Q: The target is cystatin-A from Lates: MSGFSPEKLADENVQRICDQAKAEVEKTTSKTYEEFTAVKYKEQSGAGQTFIIKVRVDNWIHLSVYKNPSGKIMLNGVQQDKNKPDSIEPF

The starting nanobody, numbered sequentially along its chain, is: QVKLEESGGGSVQTGGSLRLTCAASGRTSSIGDVGWFRQAPGKEREFVSGIVWPSGITGYADSVKGRFTISRDNAKNTVDLQMNSLKPEDTAIYYCAAAKYIRLRYIEADFDYWGQGTQVTVSS

The two are predicted to dock like this:
């Protein structure tokens, strides 16, 4: 369908991607996050990689992050006010 | 749910100004992007201007840059579109739209809530 993987448990690499995106997420949402922990994700490979990441903050957010072939991280969007059981949907 | 109501439309001569207001009510804390779209007679609806509700980051279609200014008022839960130097090609129904999520792009399919539209007519 979308070409995205099944949901996977986040690992050190995905947490690193989240950490690189954190400042832009905070700017975009006008929030400062004390906790910013990747828990699960889906990924799609193409020219670069797109990650849809479930992140624990005060509650839950989902991030859409693109990593280009040179390794640069770009934030595509943020879904705020998610719940723990919400499935990860590409966006 | 979020309800959007536009106001401020009307008729003006070329070179004039109008200010449109979009009032949001309901669960406004969950709004991500807010955008203005317009539809001229016989044309498809097109993006005009947008603003990220939590941060105030703005975007504009090339055709309106330098002439239109989008802003938000947190106290009133409104988004305004100040339209200056109006031209006949700006004649359209203007719609306010809101998305549940921040998408950092302004395509019609991403918007979940729409107002009824307000007519803007610019005479030569």
């Amino acid at each position: 369908m979308s070409g995205f993987s099944p949901e996977k448990l986040a690992d050190e690499n995905v947490q690193r991607i989240c950490d690189q995106a954190k400042a832009e997420v905070e700017k975009t949402t006008s929030k400062t996050y004390e906790e910013f922990t990747a828990v699960k994700y889906k990924e799609q490979s193409g020219a670069g990689q797109t990650f849809i990441i479930k992140v624990r903050v005060d509650n839950w957010i989902h991030l859409s992050v693109y990593k280009n072939p040179s390794g640069k991280i770009m934030l595509n969007g943020v879904q705020q006010d998610k719940n723990k059981p919400d499935s990860i949907e590409p966006f | 749910q979020v309800k959007l109501e536009e106001s401020g439309g009307g008729s003006v001569q070329t070179g004039g100004s109008l200010r449109l207001t979009c009032a949001a009510s309901g669960r406004t804390s969950s709004i991500g992007d807010v955008g203005w779209f317009r539809q001229a007679p016989g044309k498809e609806r097109e993006f005009v201007s947008g603003i990220v509700w939590p941060s105030g980051i703005t975007g504009y279609a090339d055709s309106v840059k330098g002439r239109f200014t989008i802003s938000r008022d947190n106290a009133k839960n409104t988004v305004d579109l100040q339209m200056n130097s109006l031209k006949p090609e700006d004649t359209a129904i203007y719609y306010c739209a809101a998305a549940k999520y921040i998408r950092l792009r302004y395509i019609e399919a991403d918007f979940d809530y729409w107002g009824q539209g307000t007519q803007v007519t610019v005479s030569s």

A: All structures and outcomes here are computed rather than measured, with binding changes reflecting how a structure prediction model rates each variant's interface.

Q: What does L104P do in the binder's CDR3?

A: Predicted binding is weaker. Leu104 rests against the target's Leu75, and with proline the model finds no reliable binding arrangement. Proline's shorter reach or constrained backbone may be responsible.

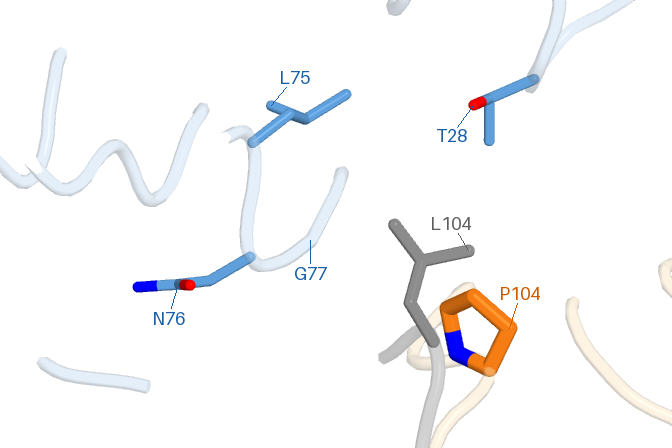
L104P near the target's Thr28, Leu75, Asn76 and Gly77, with the old side chain gray, the new one orange and target residues blue. Throughout, dashed lines are the polar contacts of just the one model drawn; a bond that most other predictions lack is treated as absent in the text.

Q: And V52H, in CDR2?

A: It is predicted to bind worse. Val52 only grazes the target's Thr28, yet histidine leaves the placement uncertain. A larger, polar ring may not fit here.

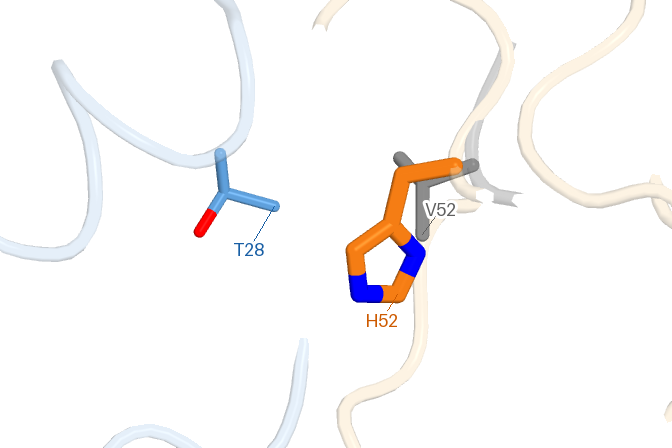
V52H beside the target's Thr28.

Q: What about S29H, in CDR1?

A: This is predicted to be neutral and is not kept. Both serine and histidine just brush the target's Asp81, suggesting a peripheral position.

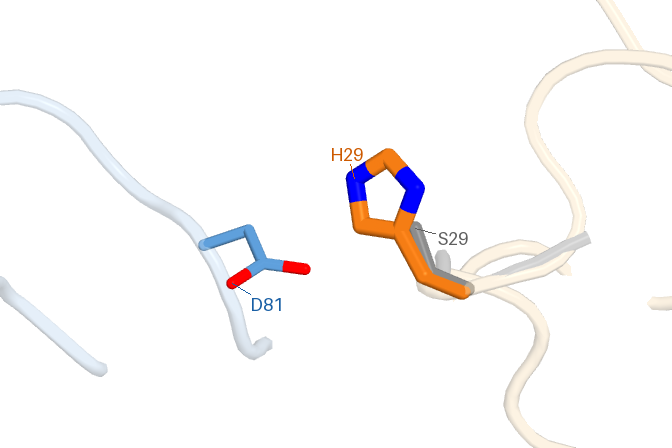
S29H beside the target's Asp81.

Q: How does Y101N fare in CDR3?

A: Predicted binding is about the same. Tyr101 lies against the target's Gln79; asparagine keeps that contact, adds a hydrogen bond to it and reaches Phe91. The binder's Arg27 also gains a salt bridge, and its Ser29 a hydrogen bond, to the target's Asp81. The extra contacts bring no net gain, so tyrosine stays.

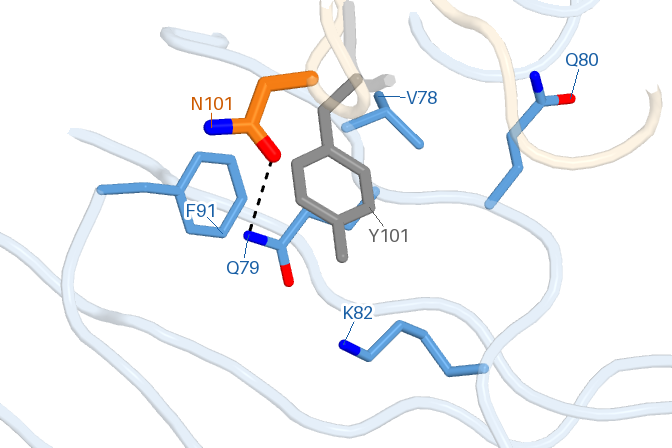
Y101N with the target's Val78, Gln79, Gln80, Lys82 and Phe91.

Q: What happens with I57H, in CDR2?

A: It comes out behind in the prediction. Ile57 has only a glancing contact with the target's Thr28, but with histidine the complex cannot be placed reliably. The site may prefer an aliphatic side chain.

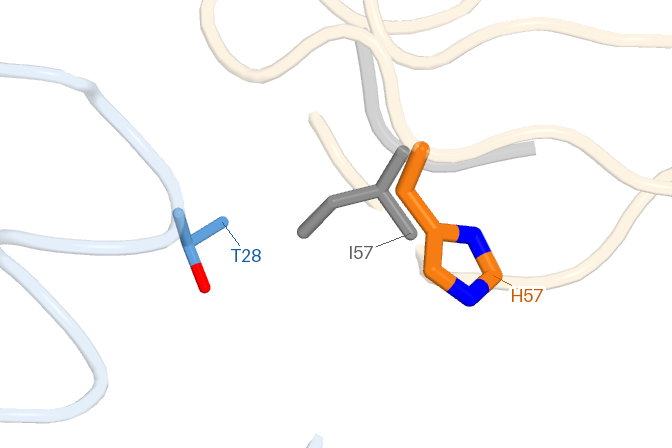
I57H beside the target's Thr28.

Q: Back in CDR3, what does L104V do?

A: The modelled interaction gets weaker, and no dependable arrangement emerges. Valine, like proline, is shorter than leucine, so length may matter for reaching the target's Leu75.

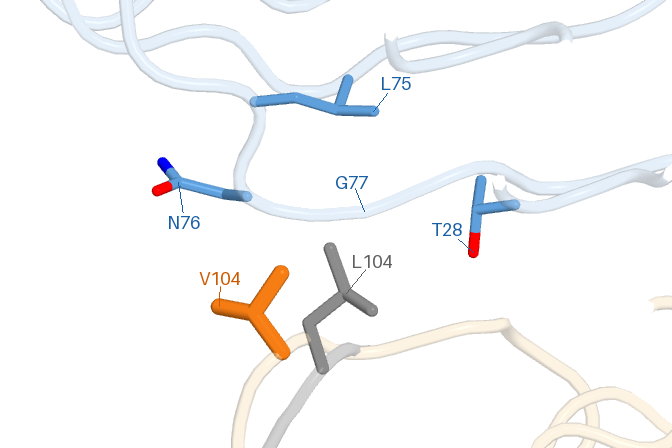
L104V near the target's Thr28, Leu75, Asn76 and Gly77.

Q: And S55T, in CDR2?

A: Predicted binding is much weaker. Ser55 nestles against the target's Thr28 and hydrogen-bonds to its backbone. Threonine retains a hydroxyl but leaves the docking uncertain, suggesting little room for its extra methyl group.

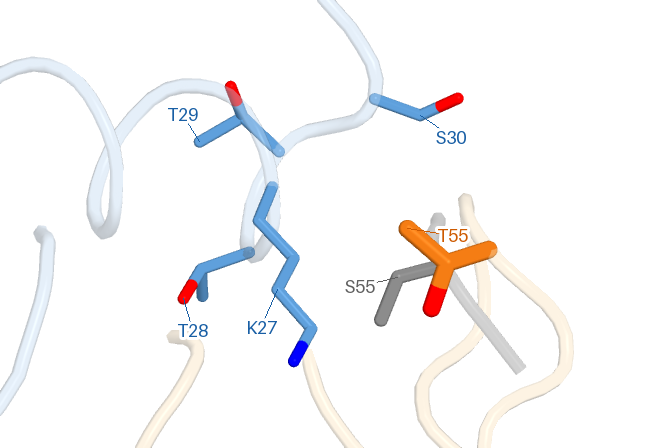
S55T with the target's Lys27, Thr28, Thr29 and Ser30.

Q: How about I102V, in CDR3?

A: It is predicted to be deleterious. Ile102 sits against the target's Thr28 and forms a main-chain hydrogen bond with Val78. With valine, one carbon smaller, the model settles on no clear arrangement. The starting sequence remains the working design.

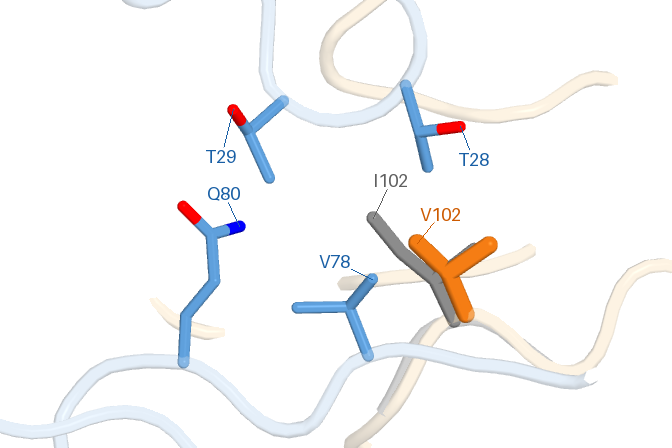
I102V with the target's Thr28, Thr29, Val78 and Gln80.

Q: What does R103Y do next door?

A: Predicted binding is much stronger, and this becomes the working design. Arg103 lies against the target's Phe91; tyrosine keeps that contact and adds a hydrogen bond to Gln79. An aromatic ring with a polar tip plausibly suits both partners. The binder's Tyr101 also gains packing and a hydrogen bond with the target's Lys82, while its Pro54 loses a backbone hydrogen bond to the target's Ser30.

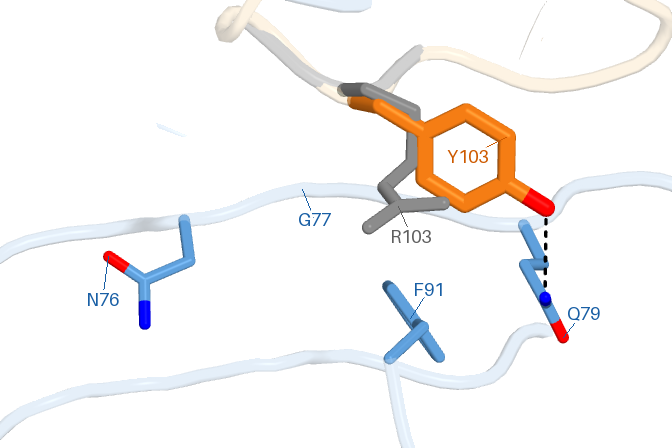
R103Y with the target's Asn76, Gly77, Gln79 and Phe91.

Q: With Tyr103 in place, how does I102V fare?

A: It falls far behind in the prediction. Valine keeps the contact with the target's Thr28 and the main-chain bond to Val78, and the binder's Pro54 regains its bond to the target's Ser30. These contacts do not explain the drop, though valine may fill the space less completely.

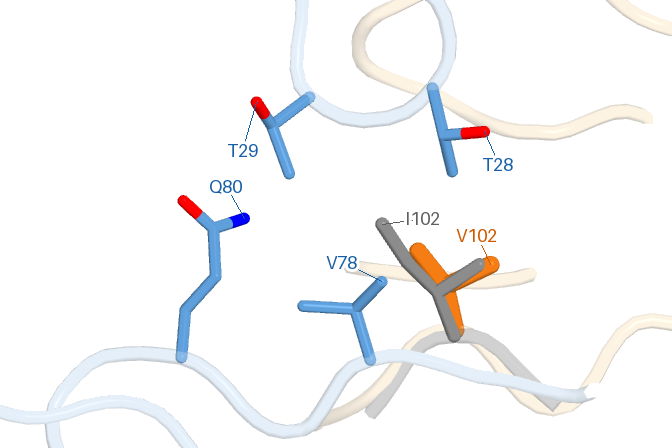
I102V in the Tyr103 design, with the target's Thr28, Thr29, Val78 and Gln80.

Q: What about S55G?

A: The variant is predicted to bind worse. Glycine makes a main-chain hydrogen bond to the target's Thr28 but loses serine's packing there, although the binder's Ile57 now leans on that threonine. Together with S55T, this suggests that the position wants a side chain, but a very small one.

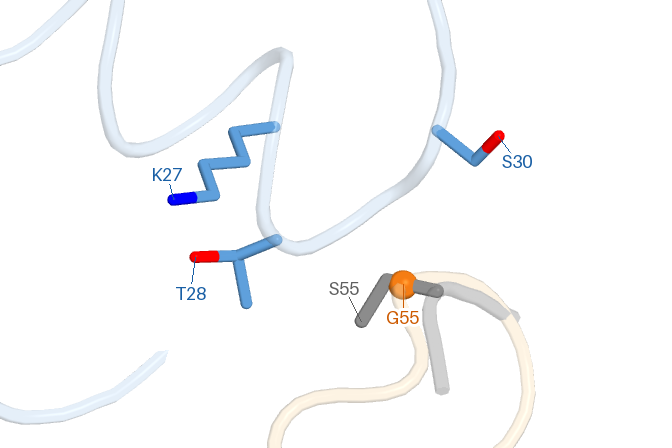
S55G with the target's Lys27, Thr28 and Ser30.

Q: And P54A, also in CDR2?

A: It is predicted to be beneficial and joins the working design. Pro54 presses on the target's Thr29, whereas alanine only skims Thr29 and Ser30. The gains lie elsewhere: the binder's Ile57 settles against the target's Lys27 and Thr28, and its Leu104 gains packing with the target's Leu75. Removing the rigid ring may let the loops seat better.

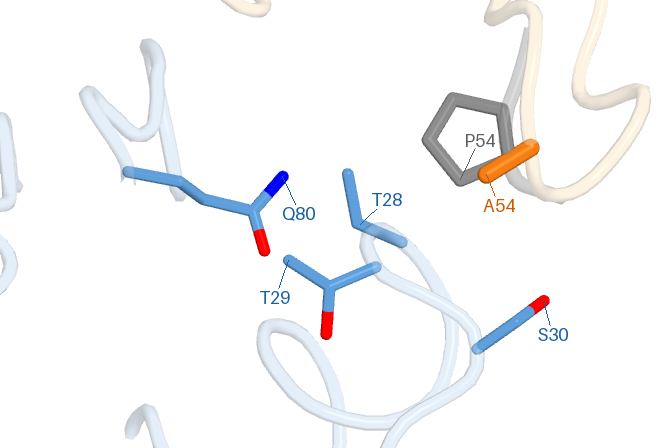
P54A with the target's Thr28, Thr29, Ser30 and Gln80.

Q: What does I57N do on that background?

A: The modelled interaction gets much weaker. Asparagine gives up isoleucine's packing with the target's Lys27 and Thr28 and merely grazes Glu24. The binder's Ile102 also loses its packing with the target's Val78. As with histidine, a polar group seems poorly suited to the carbon-rich parts of lysine and threonine.

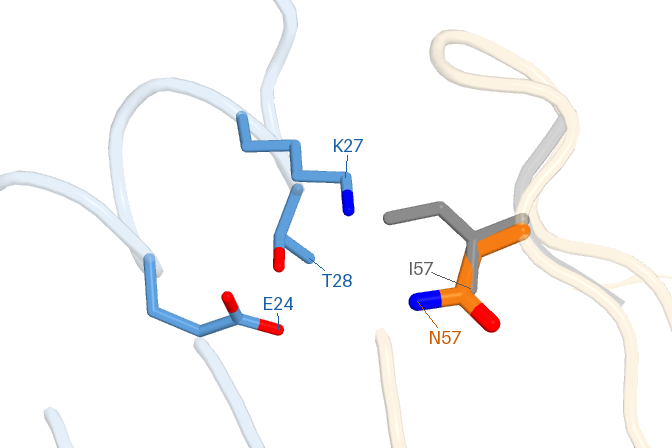
I57N with the target's Glu24, Lys27 and Thr28.

Q: How does Y101R turn out?

A: It is predicted to bind far worse. Tyr101 lies against the target's Gln79 and Lys82, and arginine yields no trustworthy arrangement. Since uncharged asparagine is tolerated in the starting design, a positive charge near Lys82 may be the problem.

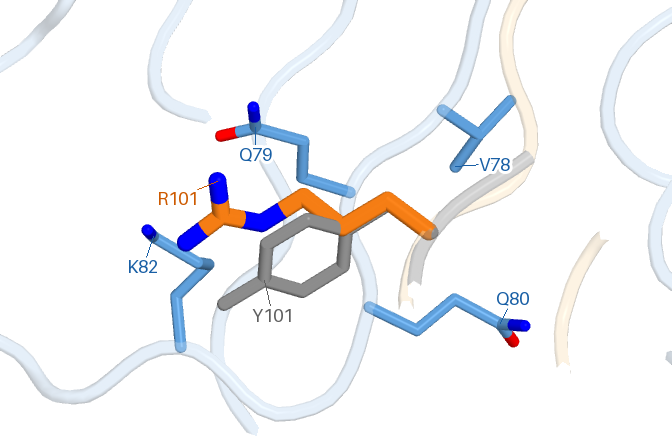
Y101R laid onto the earlier design's pose, with the target's Val78, Gln79, Gln80 and Lys82.

Q: What about A54N?

A: Predicted binding is weaker. Alanine lightly touches the target's Thr29 and Ser30; asparagine brushes only Ser30, and the binder's Ser55 loses its packing with the target's Thr28. Like proline, asparagine is larger than alanine and may hinder the loop's fit.

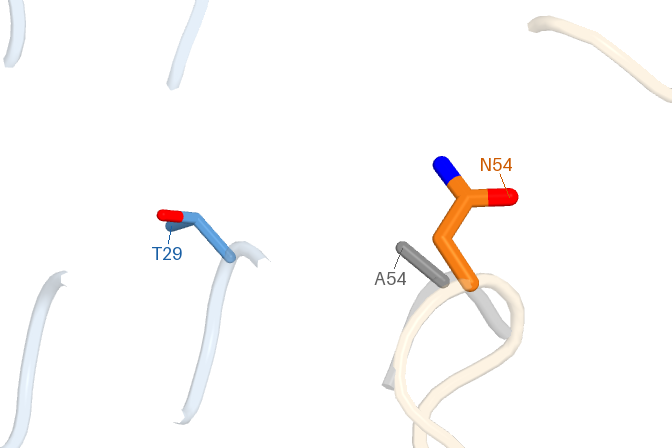
A54N beside the target's Thr29.

Q: And D33T, in CDR1?

A: It comes out ahead in the prediction and is carried forward. Neither aspartate nor threonine makes a lasting contact with the target, so contacts do not explain the gain. An indirect effect on loop shape or charge is possible.

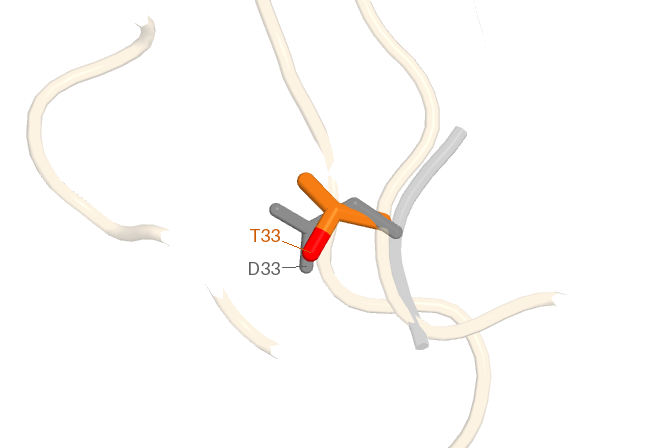
D33T, with no target residue close enough to be drawn.

Q: What does I102T do?

A: Predicted binding is much weaker. Ile102 by now fits against the target's Thr28, Thr29 and Val78. Threonine keeps the main-chain bond to Val78 and most of the packing, but loses Thr29. Given the valine results, isoleucine's full hydrophobic bulk appears to matter.

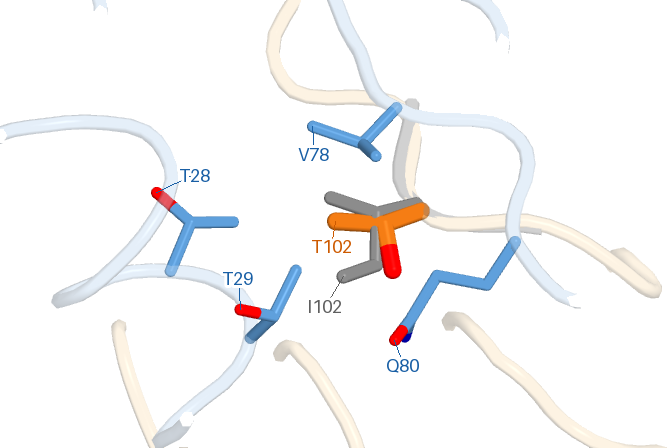
I102T with the target's Thr28, Thr29, Val78 and Gln80.

Q: And S55F?

A: It is predicted to be strongly deleterious. Phenylalanine lies against the target's Lys27 and forfeits serine's hydrogen bond and packing with Thr28. The binder's Ile57 also loses the target's Lys27, and its Leu104 loses the target's Thr28. The large ring probably pushes its neighbours out of position.

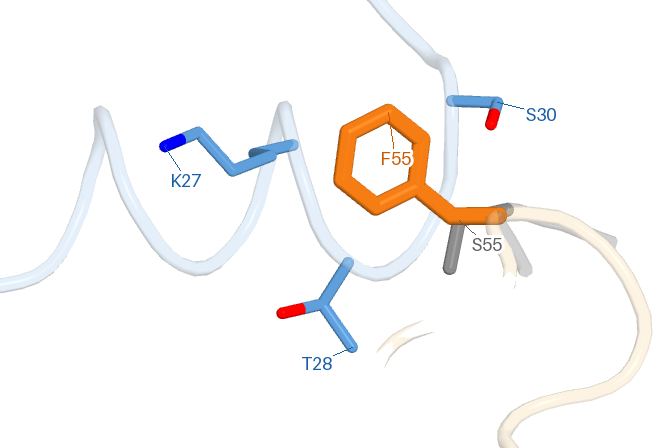
S55F with the target's Lys27, Thr28 and Ser30.

Q: Which design is best overall?

A: The one carrying D33T+P54A+R103Y, which has a confidently modelled interface and is predicted to bind far better than the start: QVKLEESGGGSVQTGGSLRLTCAASGRTSSIGTVGWFRQAPGKEREFVSGIVWASGITGYADSVKGRFTISRDNAKNTVDLQMNSLKPEDTAIYYCAAAKYIYLRYIEADFDYWGQGTQVTVSS

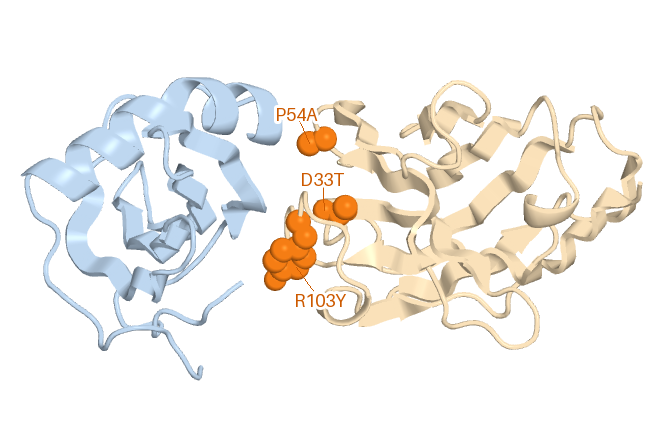
The final complex, with the target pale blue, the binder pale orange and side chains that differ from the start as orange spheres.

Q: What does this target want from a binder?

A: The predictions favor a close fit to the target's helix at Lys27 to Thr29 and its strand from Leu75 to Gln79, extending to Lys82 and Phe91.

In CDR3, they favor hydrophobic side chains of sufficient reach: Ile102 spanning the target's Thr28, Thr29 and Val78, and Leu104 against its Thr28, Leu75 and Asn76. Both also form main-chain hydrogen bonds with the strand. Tyr103 offers a ring to the target's Phe91 and a hydrogen bond to its Gln79, while Tyr101 covers the target's Gln79 and Lys82. The binder's Arg105, never varied, lies against the target's Asn76 and bonds to the backbone of Phe91.

In CDR2, they favor small Ala54, Ser55 bonded to the backbone of the target's Thr28, and nonpolar Ile57 against its Lys27 and Thr28. In CDR1, threonine is preferred to aspartate at 33, for reasons that remain unclear.

On the binder, the predictions argue against shortening 102 or 104, enlarging 54 or 55, removing the side chain at 55, and placing polar groups at 57, histidine at 52 or arginine at 101.